Student: Here is the target, XRCC4 from Hymenolepididae: MAKGNEDDLFMLDVAVPPYENEFEEEQLREDCNEALSKLPTTEVGSFRWNSLKKKVVDYKEYLQAKSKYLEKVEKDRDLSMELYAKSVGLMEQLAAIEQEATEKRQSTRPSKRRRC

And the starting antibody Fv: VH: QVQLVQSGAEVKKPGSSVKVSCKASGGDISRFRIGWVRQAPGQGLEWVGSVNQGLRSINYARKFQGRVTITADKSSNIAYMELTSLRFEDTAVYYCARYTFIESLLKPGGVSVYISVWGQGTTVTVSS VL: QSALTQPPSASGSPGQSVTISCTGTYNDVGNSGSISWYQQHAGKVPKLMIFETSQRPSGVPDRFSGSKSGNTASLTVSGLQAEDEADYYCSSYPIVQEIMVFGGGTKLTVL

The two are predicted to dock like this:
């Protein structure tokens, strides 16, 4: 480490984010990919839905953290931008799945009726 | 200026394997992406796969899954594509390609991705 | 198994304009910031002509232009010249999947 301020040293001394562990990074990615494939056929709001959604959000957060680290510490702007763009794309895809699933649920749900 | 220089032509028998190399110069391979694209005689461009060292992810086209392995060696600055269980249909020119990522002007928070540099191609002929 | 559909051929006379289409899904084309076009002369390696839908790399003549409307991207070659005779491929890069997608290619003939 070149002479840096305490914040730079603190970041290097903190438990390294998951992207420094090849196995954990691969697992996050695989869990997210599986979740995206299964969410369209999973009931919105169910325990399984929330578990799968969490896997997508976890990977998105990992990508954003790695993107910030790459930009601030490694000065790798190109990879940083790629990871951030992927994180945005993941959230767009999740939102589209949620919207489609919500519309499907509403279209098949009995409506309440009032008697006059 | 980044240049990609590939290994020479190969003649292989069905059922064998081929490993094509792609040496990068003018840049560090760990800081950019190498993908592989092939073109059978008289046919179009077909994506084979790519490695993303930054995400520690490797992606293959479905038709090659299980038969292709893409790797990169940072110390030598060489990328490799190995294709096993060769068939006559695998006869093609195999290109390595460097992806370029730039900030998108059209999609906030996005990137534009394209192939900026192509290797010269490696002809692989599968013949009995 | 191309996810992007191009006409197999196109033709024009010198000086005319020719437009080559590239149609795909919303994810691959409509919502993509990564539409690019490649020119390939017979026996040669492909060459980038357009990136980000409409941007030209240095050295590509301004008679090559790109655009997109809905789920269809277009490459227009105006002032057609004999050396424009080549195969043309569109491409997209769905960022979530990290795959490169090519169109089937269009053989442009100059009459």
């Amino acid at each position: 480490m070149a002479k840096g301020n305490e914040d730079d040293l603190f970041m290097l001394d903190v438990a390294v984010p998951p992207y420094e562990n090849e196995f954990e990074e691969e697992q996050l990615r695989e869990d997210c990919n599986e979740a995206l494939s299964k969410l369209p056929t999973t009931e919105v709001g169910s325990f399984r839905w929330n578990s799968l959604k969490k896997k997508v959000v976890d990977y998105k957060e990992y990508l954003q953290a790695k993107s910030k680290y790459l930009e601030k510490v490694e000065k790798d702007r190109d990879l940083s931008m790629e990871l951030y763009a992927k994180s945005v794309g993941l959230m767009e895809q999740l939102a589209a799945i949620e919207q489609e699933a919500t519309e499907k649920r509403q279209s098949t749900r009995p409506s309440k009726r009032r008697r006059c | 200026q980044v240049q990609l220089v590939q290994s020479g032509a190969e003649v292989k028998k069905p059922g064998s394997s081929v490993k094509v190399s792609c040496k990068a110069s003018g840049g560090d391979i760990s800081r950019f992406r190498i993908g592989w694209v092939r073109q059978a005689p008289g046919q179009g461009l077909e994506w084979v796969g790519s490695v993303n060292q930054g995400l520690r992810s490797i992606n293959y086209a479905r038709k090659f899954q299980g038969r292709v392995t893409i790797t990169a060696d940072k110390s030598s600055n060489i990328a490799y594509m190995e294709l096993t269980s060769l068939r006559f249909e695998d006869t093609a020119v195999y290109y390595c390609a460097r992806y370029t990522f730039i900030e998108s002007l059209l999609k906030p928070g996005g990137v534009s991705v394209y192939i900026s540099v192509w290797g010269q191609g490696t002809t692989v002929t599968v013949s009995s | 198994q191309s996810a992007l559909t191009q006409p197999p051929s196109a033709s024009g006379s010198p000086g005319q304009s020719v437009t080559i289409s590239c149609t795909g899904t919303y994810n691959d084309v409509g919502n993509s910031g990564s539409i690019s076009w490649y020119q390939q002369h017979a026996g040669k390696v492909p060459k980038l002509m357009i990136f980000e839908t409409s941007q030209r790399p240095s050295g590509v003549p301004d008679r090559f232009s790109g655009s997109k409307s809905g789920n269809t991207a277009s490459l227009t070659v105006s002032g057609l010249q004999a050396e424009d005779e080549a195969d043309y491929y569109c491409s997209s890069y769905p960022i979530v999947q990290e795959i490169m997608v090519f169109g089937g290619g269009t053989k442009l003939t100059v009459l």

Where does it sit?

Tutor: On a mostly helical surface, with acidic D78 and E82 beside hydrophobic L79, M81, L83 and A85, flanked by E22, E25 and R29. Numbering is sequential along each chain; antibody residues are marked heavy or light, and unmarked ones are the target's. All structures and effects here are computed, with no experiment to confirm them. The best design so far is our template.

Student: Is heavy G54->S + R56->K + S57->K enhancing, neutral or detrimental?

Tutor: Predicted to be detrimental. In CDR-H2, heavy R56 forms a salt bridge with E25 and a backbone hydrogen bond with R29; lysine keeps neither. Heavy K57 also brings positive charge near R29 and K86. Both may outweigh the new packing of heavy S54 against L79.

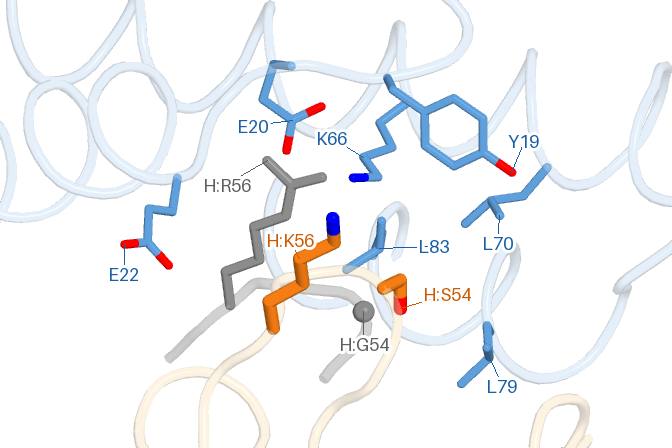
Heavy R56->K and G54->S near E22, K66 and L79, with old side chains gray, new ones orange and target residues blue. These views use one predicted model apiece and draw its polar contacts as dashes; the text follows the consensus of the predictions, so the two can differ.

Student: Is the binder improved by heavy S57->I + G110->F + light I95->K?

Tutor: It appears not; predicted binding worsens sharply. Light I95 lies against A85 and K86, where lysine might be repelled, and phenylalanine at heavy 110 might crowd A85. The mutant has no reliable pose, so these are guesses.

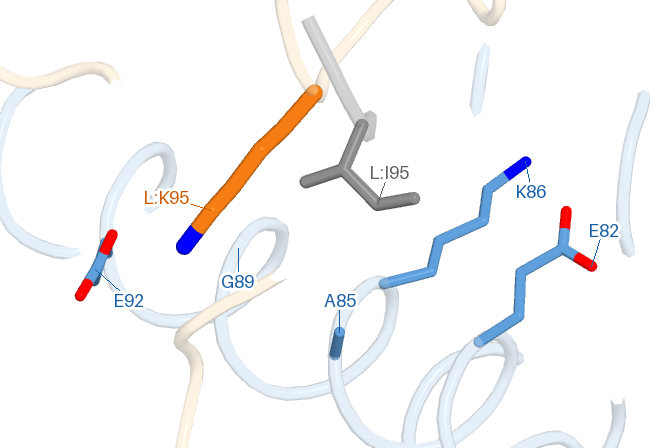
Light I95->K overlaid on the template's pose, near A85 and K86.

Student: Is heavy N52->R + L55->H + V111->G worth it?

Tutor: Probably not; binding is predicted to fall steeply. In the template, heavy N52 hydrogen-bonds to E82, heavy L55 touches L83, and heavy V111 covers M81 and A85. Less hydrophobic cover could hurt, but the mutant's placement is too uncertain to tell.

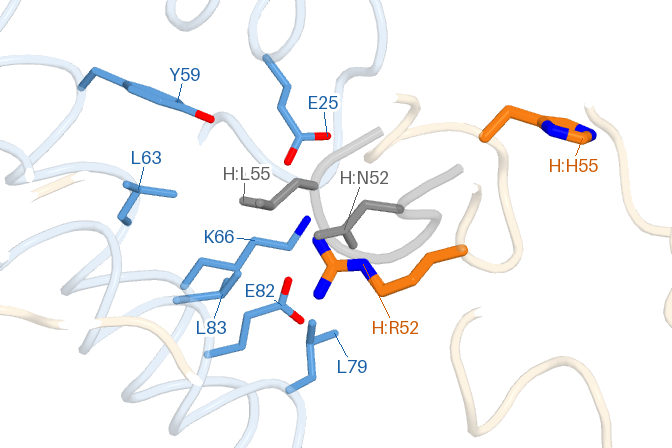
Heavy L55->H and N52->R overlaid on the template's pose, near L79, E82 and L83.

Student: What is your verdict on heavy E103->P + light I35->V + M100->A?

Tutor: Favourable; predicted binding goes up, and this becomes the template. Proline in CDR-H3 gives up a salt bridge with R77 but still rests on M81. The pose shifts, bringing heavy R33 and N52 against E82 while CDR-H2 loses some backbone hydrogen bonds. Proline may stiffen the loop, though the light substitutions, away from the target, could also contribute.

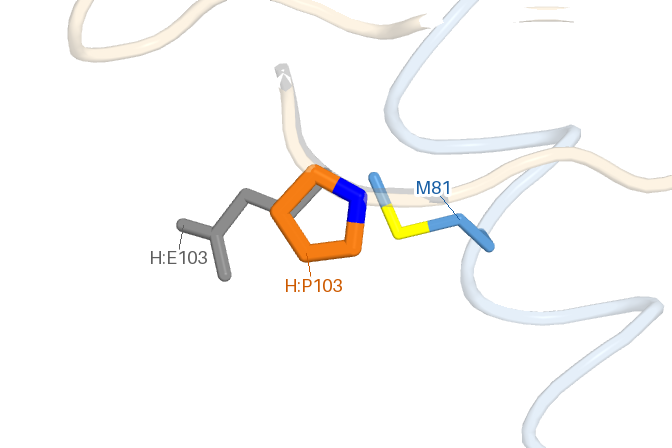
Heavy E103->P beside M81, with the old binder overlaid on the new pose.

Student: How does heavy R33->V + P103->V affect complex formation?

Tutor: It is predicted to be strongly disfavoured. Valine cannot replace the salt bridge from heavy R33 to E82, and lacks the ring of heavy P103 over M81. No dependable pose emerges to distinguish these explanations.

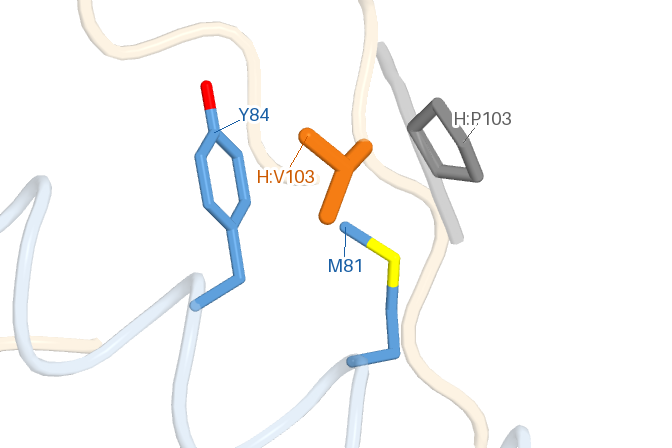
Heavy P103->V overlaid on the template's pose, near M81 and Y84.

Student: How would you classify heavy Q53->A + I102->Q + light P94->L?

Tutor: Enhancing, by prediction, so it is the new template. Heavy 102 only grazes M81 before and after, and the other positions make no lasting contact. Light V96 gains packing with L90 and light E98 with K86, while some around E82 and V88 goes. The contacts don't clearly explain the gain.

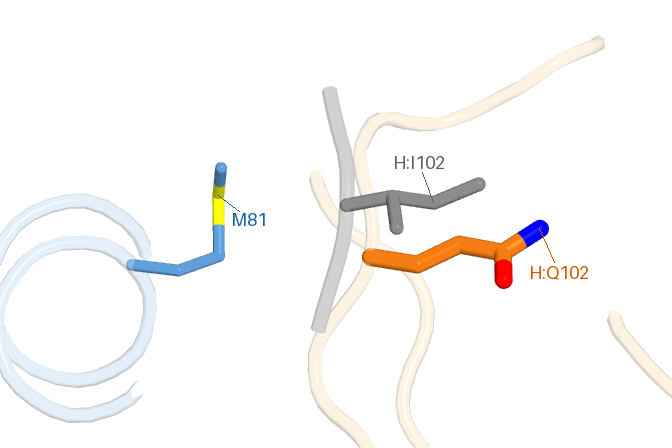
Heavy I102->Q beside M81.

Student: Does heavy R31->K + F32->W + F101->Y improve the binder?

Tutor: It appears not; predicted binding barely changes, so the template stays. Lysine preserves the salt bridge to D76, tryptophan adds a hydrogen bond to D78, and tyrosine covers M81, E82 and A85 just as phenylalanine does. Each retains its basic or aromatic character.

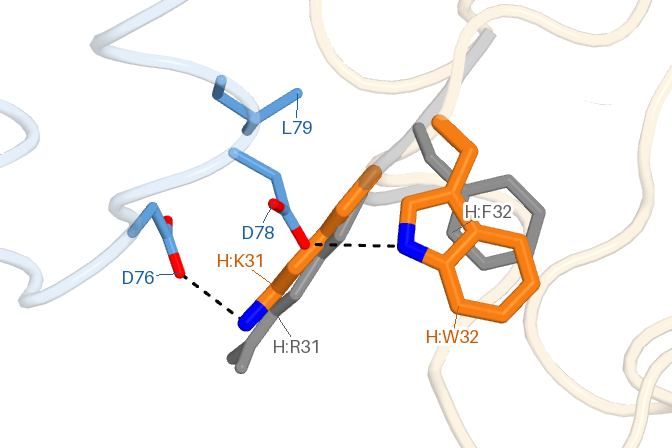
Heavy R31->K and F32->W near D76, D78 and L79.

Student: I'm thinking about heavy F32->I + L55->Y. Worth it?

Tutor: Probably, yes. A gain in binding is predicted, and we carry both forward. Heavy 32 goes from brushing L79 to packing against D78. Tyrosine keeps leucine's contacts with E82 and L83, but trades L79 for packing and a backbone hydrogen bond with R29, plausibly bridging the two helices. Heavy R31 also gains a salt bridge to E74 and a backbone hydrogen bond to L79. Neither substitution can take sole credit.

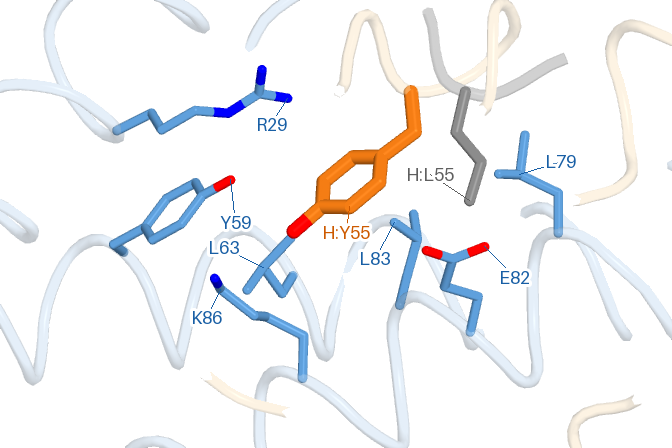
Heavy L55->Y among R29, L79, E82 and L83.

Student: What verdict would you give heavy F101->K + light Y93->I + V96->W?

Tutor: Very unfavourable; modelled binding drops far. Lysine pairs with E82 but abandons M81 and A85. Light W96 reaches L36 and Y59 yet loses valine's backbone hydrogen bond to K86, and light 93 slips off E82. The new CDR-H1 contacts go too. Extra reach apparently cannot compensate.

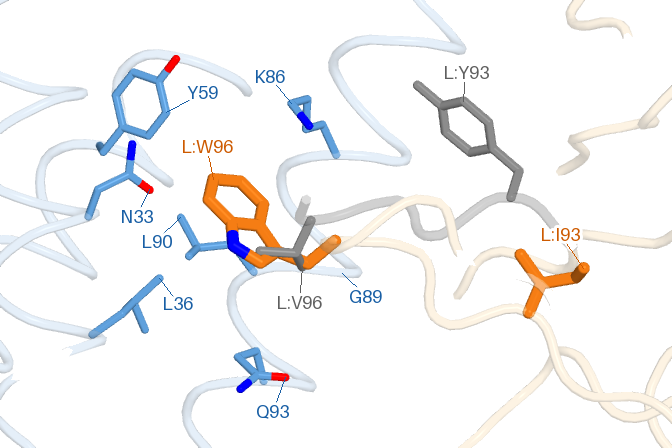
Light V96->W and Y93->I, with L36, Y59, K86 and L90.

Student: Predict the outcome of heavy R33->K + V111->I.

Tutor: Complex formation is predicted to be heavily disfavoured. Lysine keeps the E82 salt bridge but not arginine's packing, and isoleucine touches E82 instead of Y84. The new CDR-H1 contacts vanish here too. Shape seems to matter as well as charge.

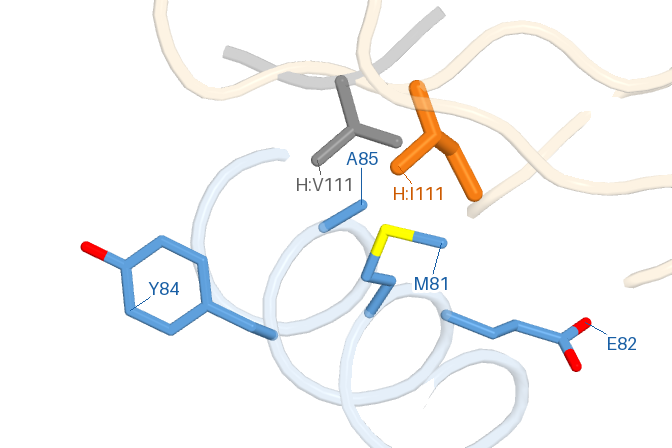
Heavy V111->I against M81, E82, Y84 and A85.

Student: Enhancing, neutral or detrimental: heavy R56->K + F101->M?

Tutor: Severely detrimental in the prediction. Heavy R56 now pairs with both E22 and E25 and hydrogen-bonds to R29; lysine holds only E22. Methionine touches E82 alone, suggesting that a flexible chain is a poor stand-in for a flat ring.

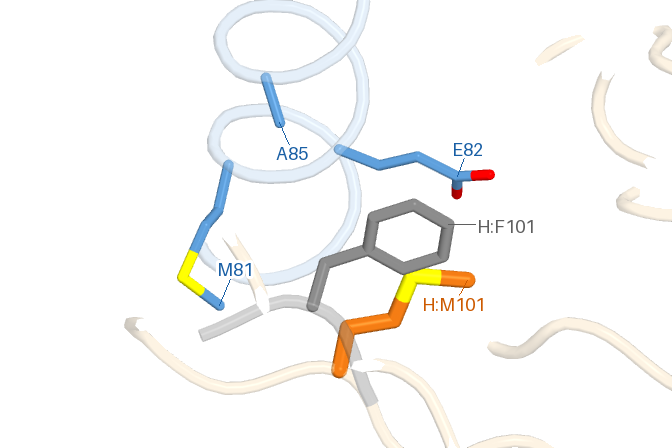
Heavy F101->M near M81, E82 and A85.

Student: Is the binder improved by heavy Y55->K + F101->I + light V96->L?

Tutor: It appears not; predicted binding is much weaker. The pose shifts, with heavy K55 leaving R29, E82 and L83 for L70, E74 and L79. Heavy I101 loses A85, and light L96 loses Q93 and the K86 hydrogen bond. A new salt bridge to E74 doesn't rescue it.

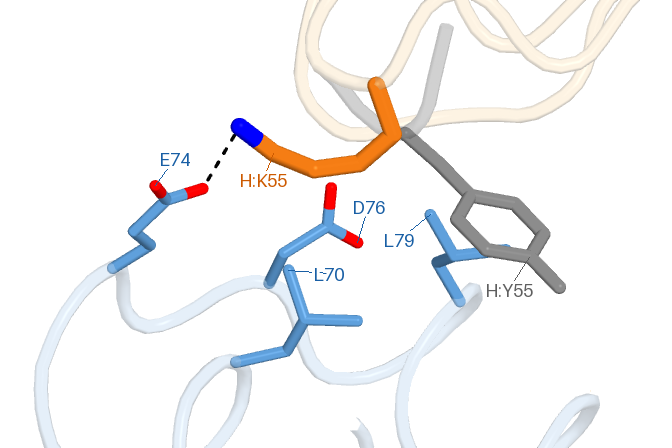
Heavy Y55->K near L70, E74 and L79, with the old binder overlaid on the new pose.

Student: Would heavy G54->V + R56->W + G109->R be worthwhile?

Tutor: Probably not; binding is predicted to fall. Heavy V54 meets L79, and heavy 109 keeps its backbone hydrogen bond to Y84. Tryptophan leans on E22 but cannot form arginine's salt bridges, which is the likeliest cost.

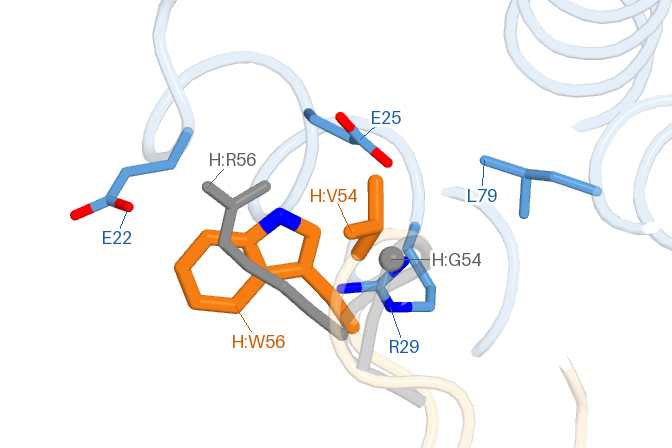
Heavy R56->W and G54->V near E22, E25, R29 and L79.

Student: Your verdict on heavy R56->S + F101->Q?

Tutor: Unfavourable; predicted binding plunges. Serine, short and uncharged, loses touch with the target. Glutamine hydrogen-bonds to E82 but leaves M81 and A85, probably a poor exchange.

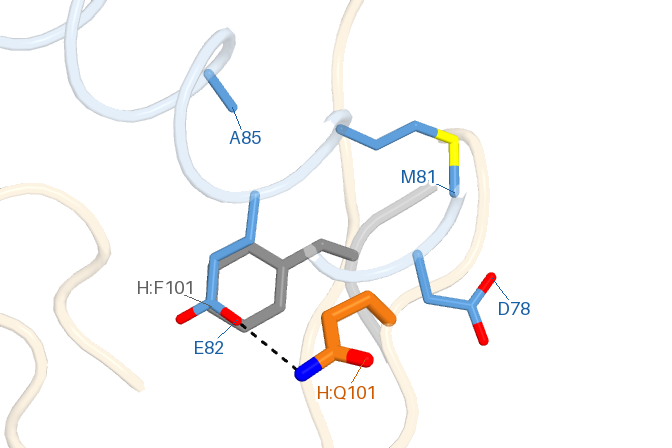
Heavy F101->Q near D78, M81, E82 and A85.

Student: What does heavy R33->L + R98->T do to complex formation?

Tutor: The prediction is strongly against it. Heavy R33 in CDR-H1 pairs with E82, and heavy R98 in CDR-H3 with D78. Both salt bridges disappear, presumably leaving those acids poorly compensated.

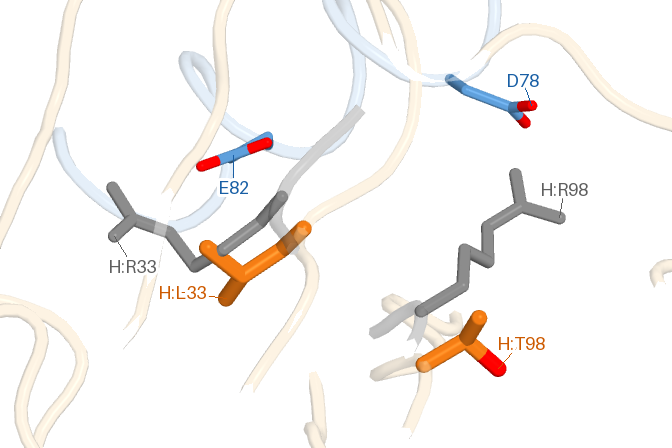
Heavy R33->L and R98->T near D78 and E82.

Student: How do you classify heavy Y55->M + F101->N?

Tutor: Predicted to be highly detrimental. Methionine touches L79, E82 and L83, as the earlier leucine does, but misses R29. Asparagine hydrogen-bonds to E82 and the D78 backbone while losing M81 and A85. Every non-aromatic replacement at heavy 101 loses A85, though each comes with other substitutions.

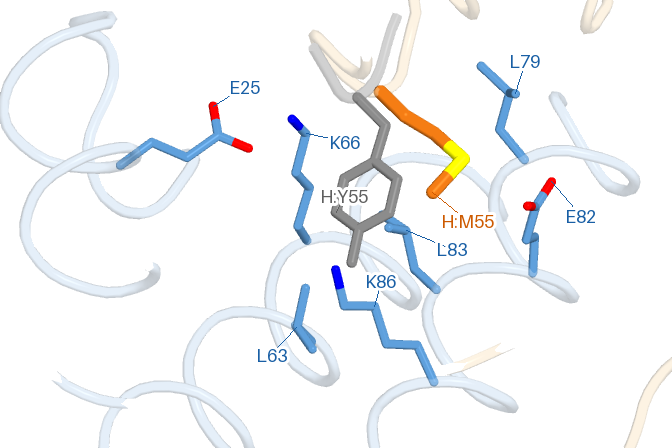
Heavy Y55->M near L79, E82 and L83.

Student: Which design comes out best?

Tutor: The template carrying heavy F32->I + Q53->A + L55->Y + I102->Q + E103->P and light I35->V + P94->L + M100->A. It has a confidently modelled interface and is predicted to bind far better than the start: VH: QVQLVQSGAEVKKPGSSVKVSCKASGGDISRIRIGWVRQAPGQGLEWVGSVNAGYRSINYARKFQGRVTITADKSSNIAYMELTSLRFEDTAVYYCARYTFQPSLLKPGGVSVYISVWGQGTTVTVSS VL: QSALTQPPSASGSPGQSVTISCTGTYNDVGNSGSVSWYQQHAGKVPKLMIFETSQRPSGVPDRFSGSKSGNTASLTVSGLQAEDEADYYCSSYLIVQEIAVFGGGTKLTVL

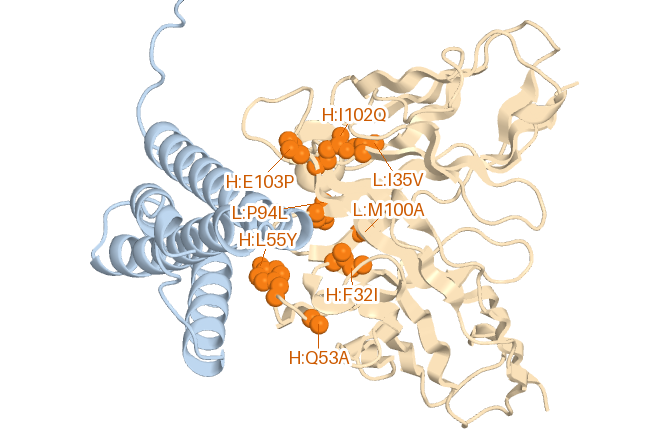
The final complex, with the target pale blue, the binder pale orange and side chains that differ from the start as orange spheres.

Student: So what does this target want?

Tutor: The predictions favour arginines facing its acids: heavy R33 at E82, heavy R56 at E22 and E25, and heavy R98 at D78. Heavy 31 seems to accept either arginine or lysine.

They also favour an aromatic ring at heavy 101 over M81 and A85, with compact heavy P103 and V111 alongside. Tyrosine at heavy 55 spans R29 and L83, heavy I32 rests on D78, and light I95 and V96 cover the helix from A85 to Q93.

Avoid replacing heavy R33 or R56, even with lysine, trading the heavy 101 ring for polar contacts, or adding positive charge beside R29 and K86. Since every mutant combines substitutions, these preferences remain inferences.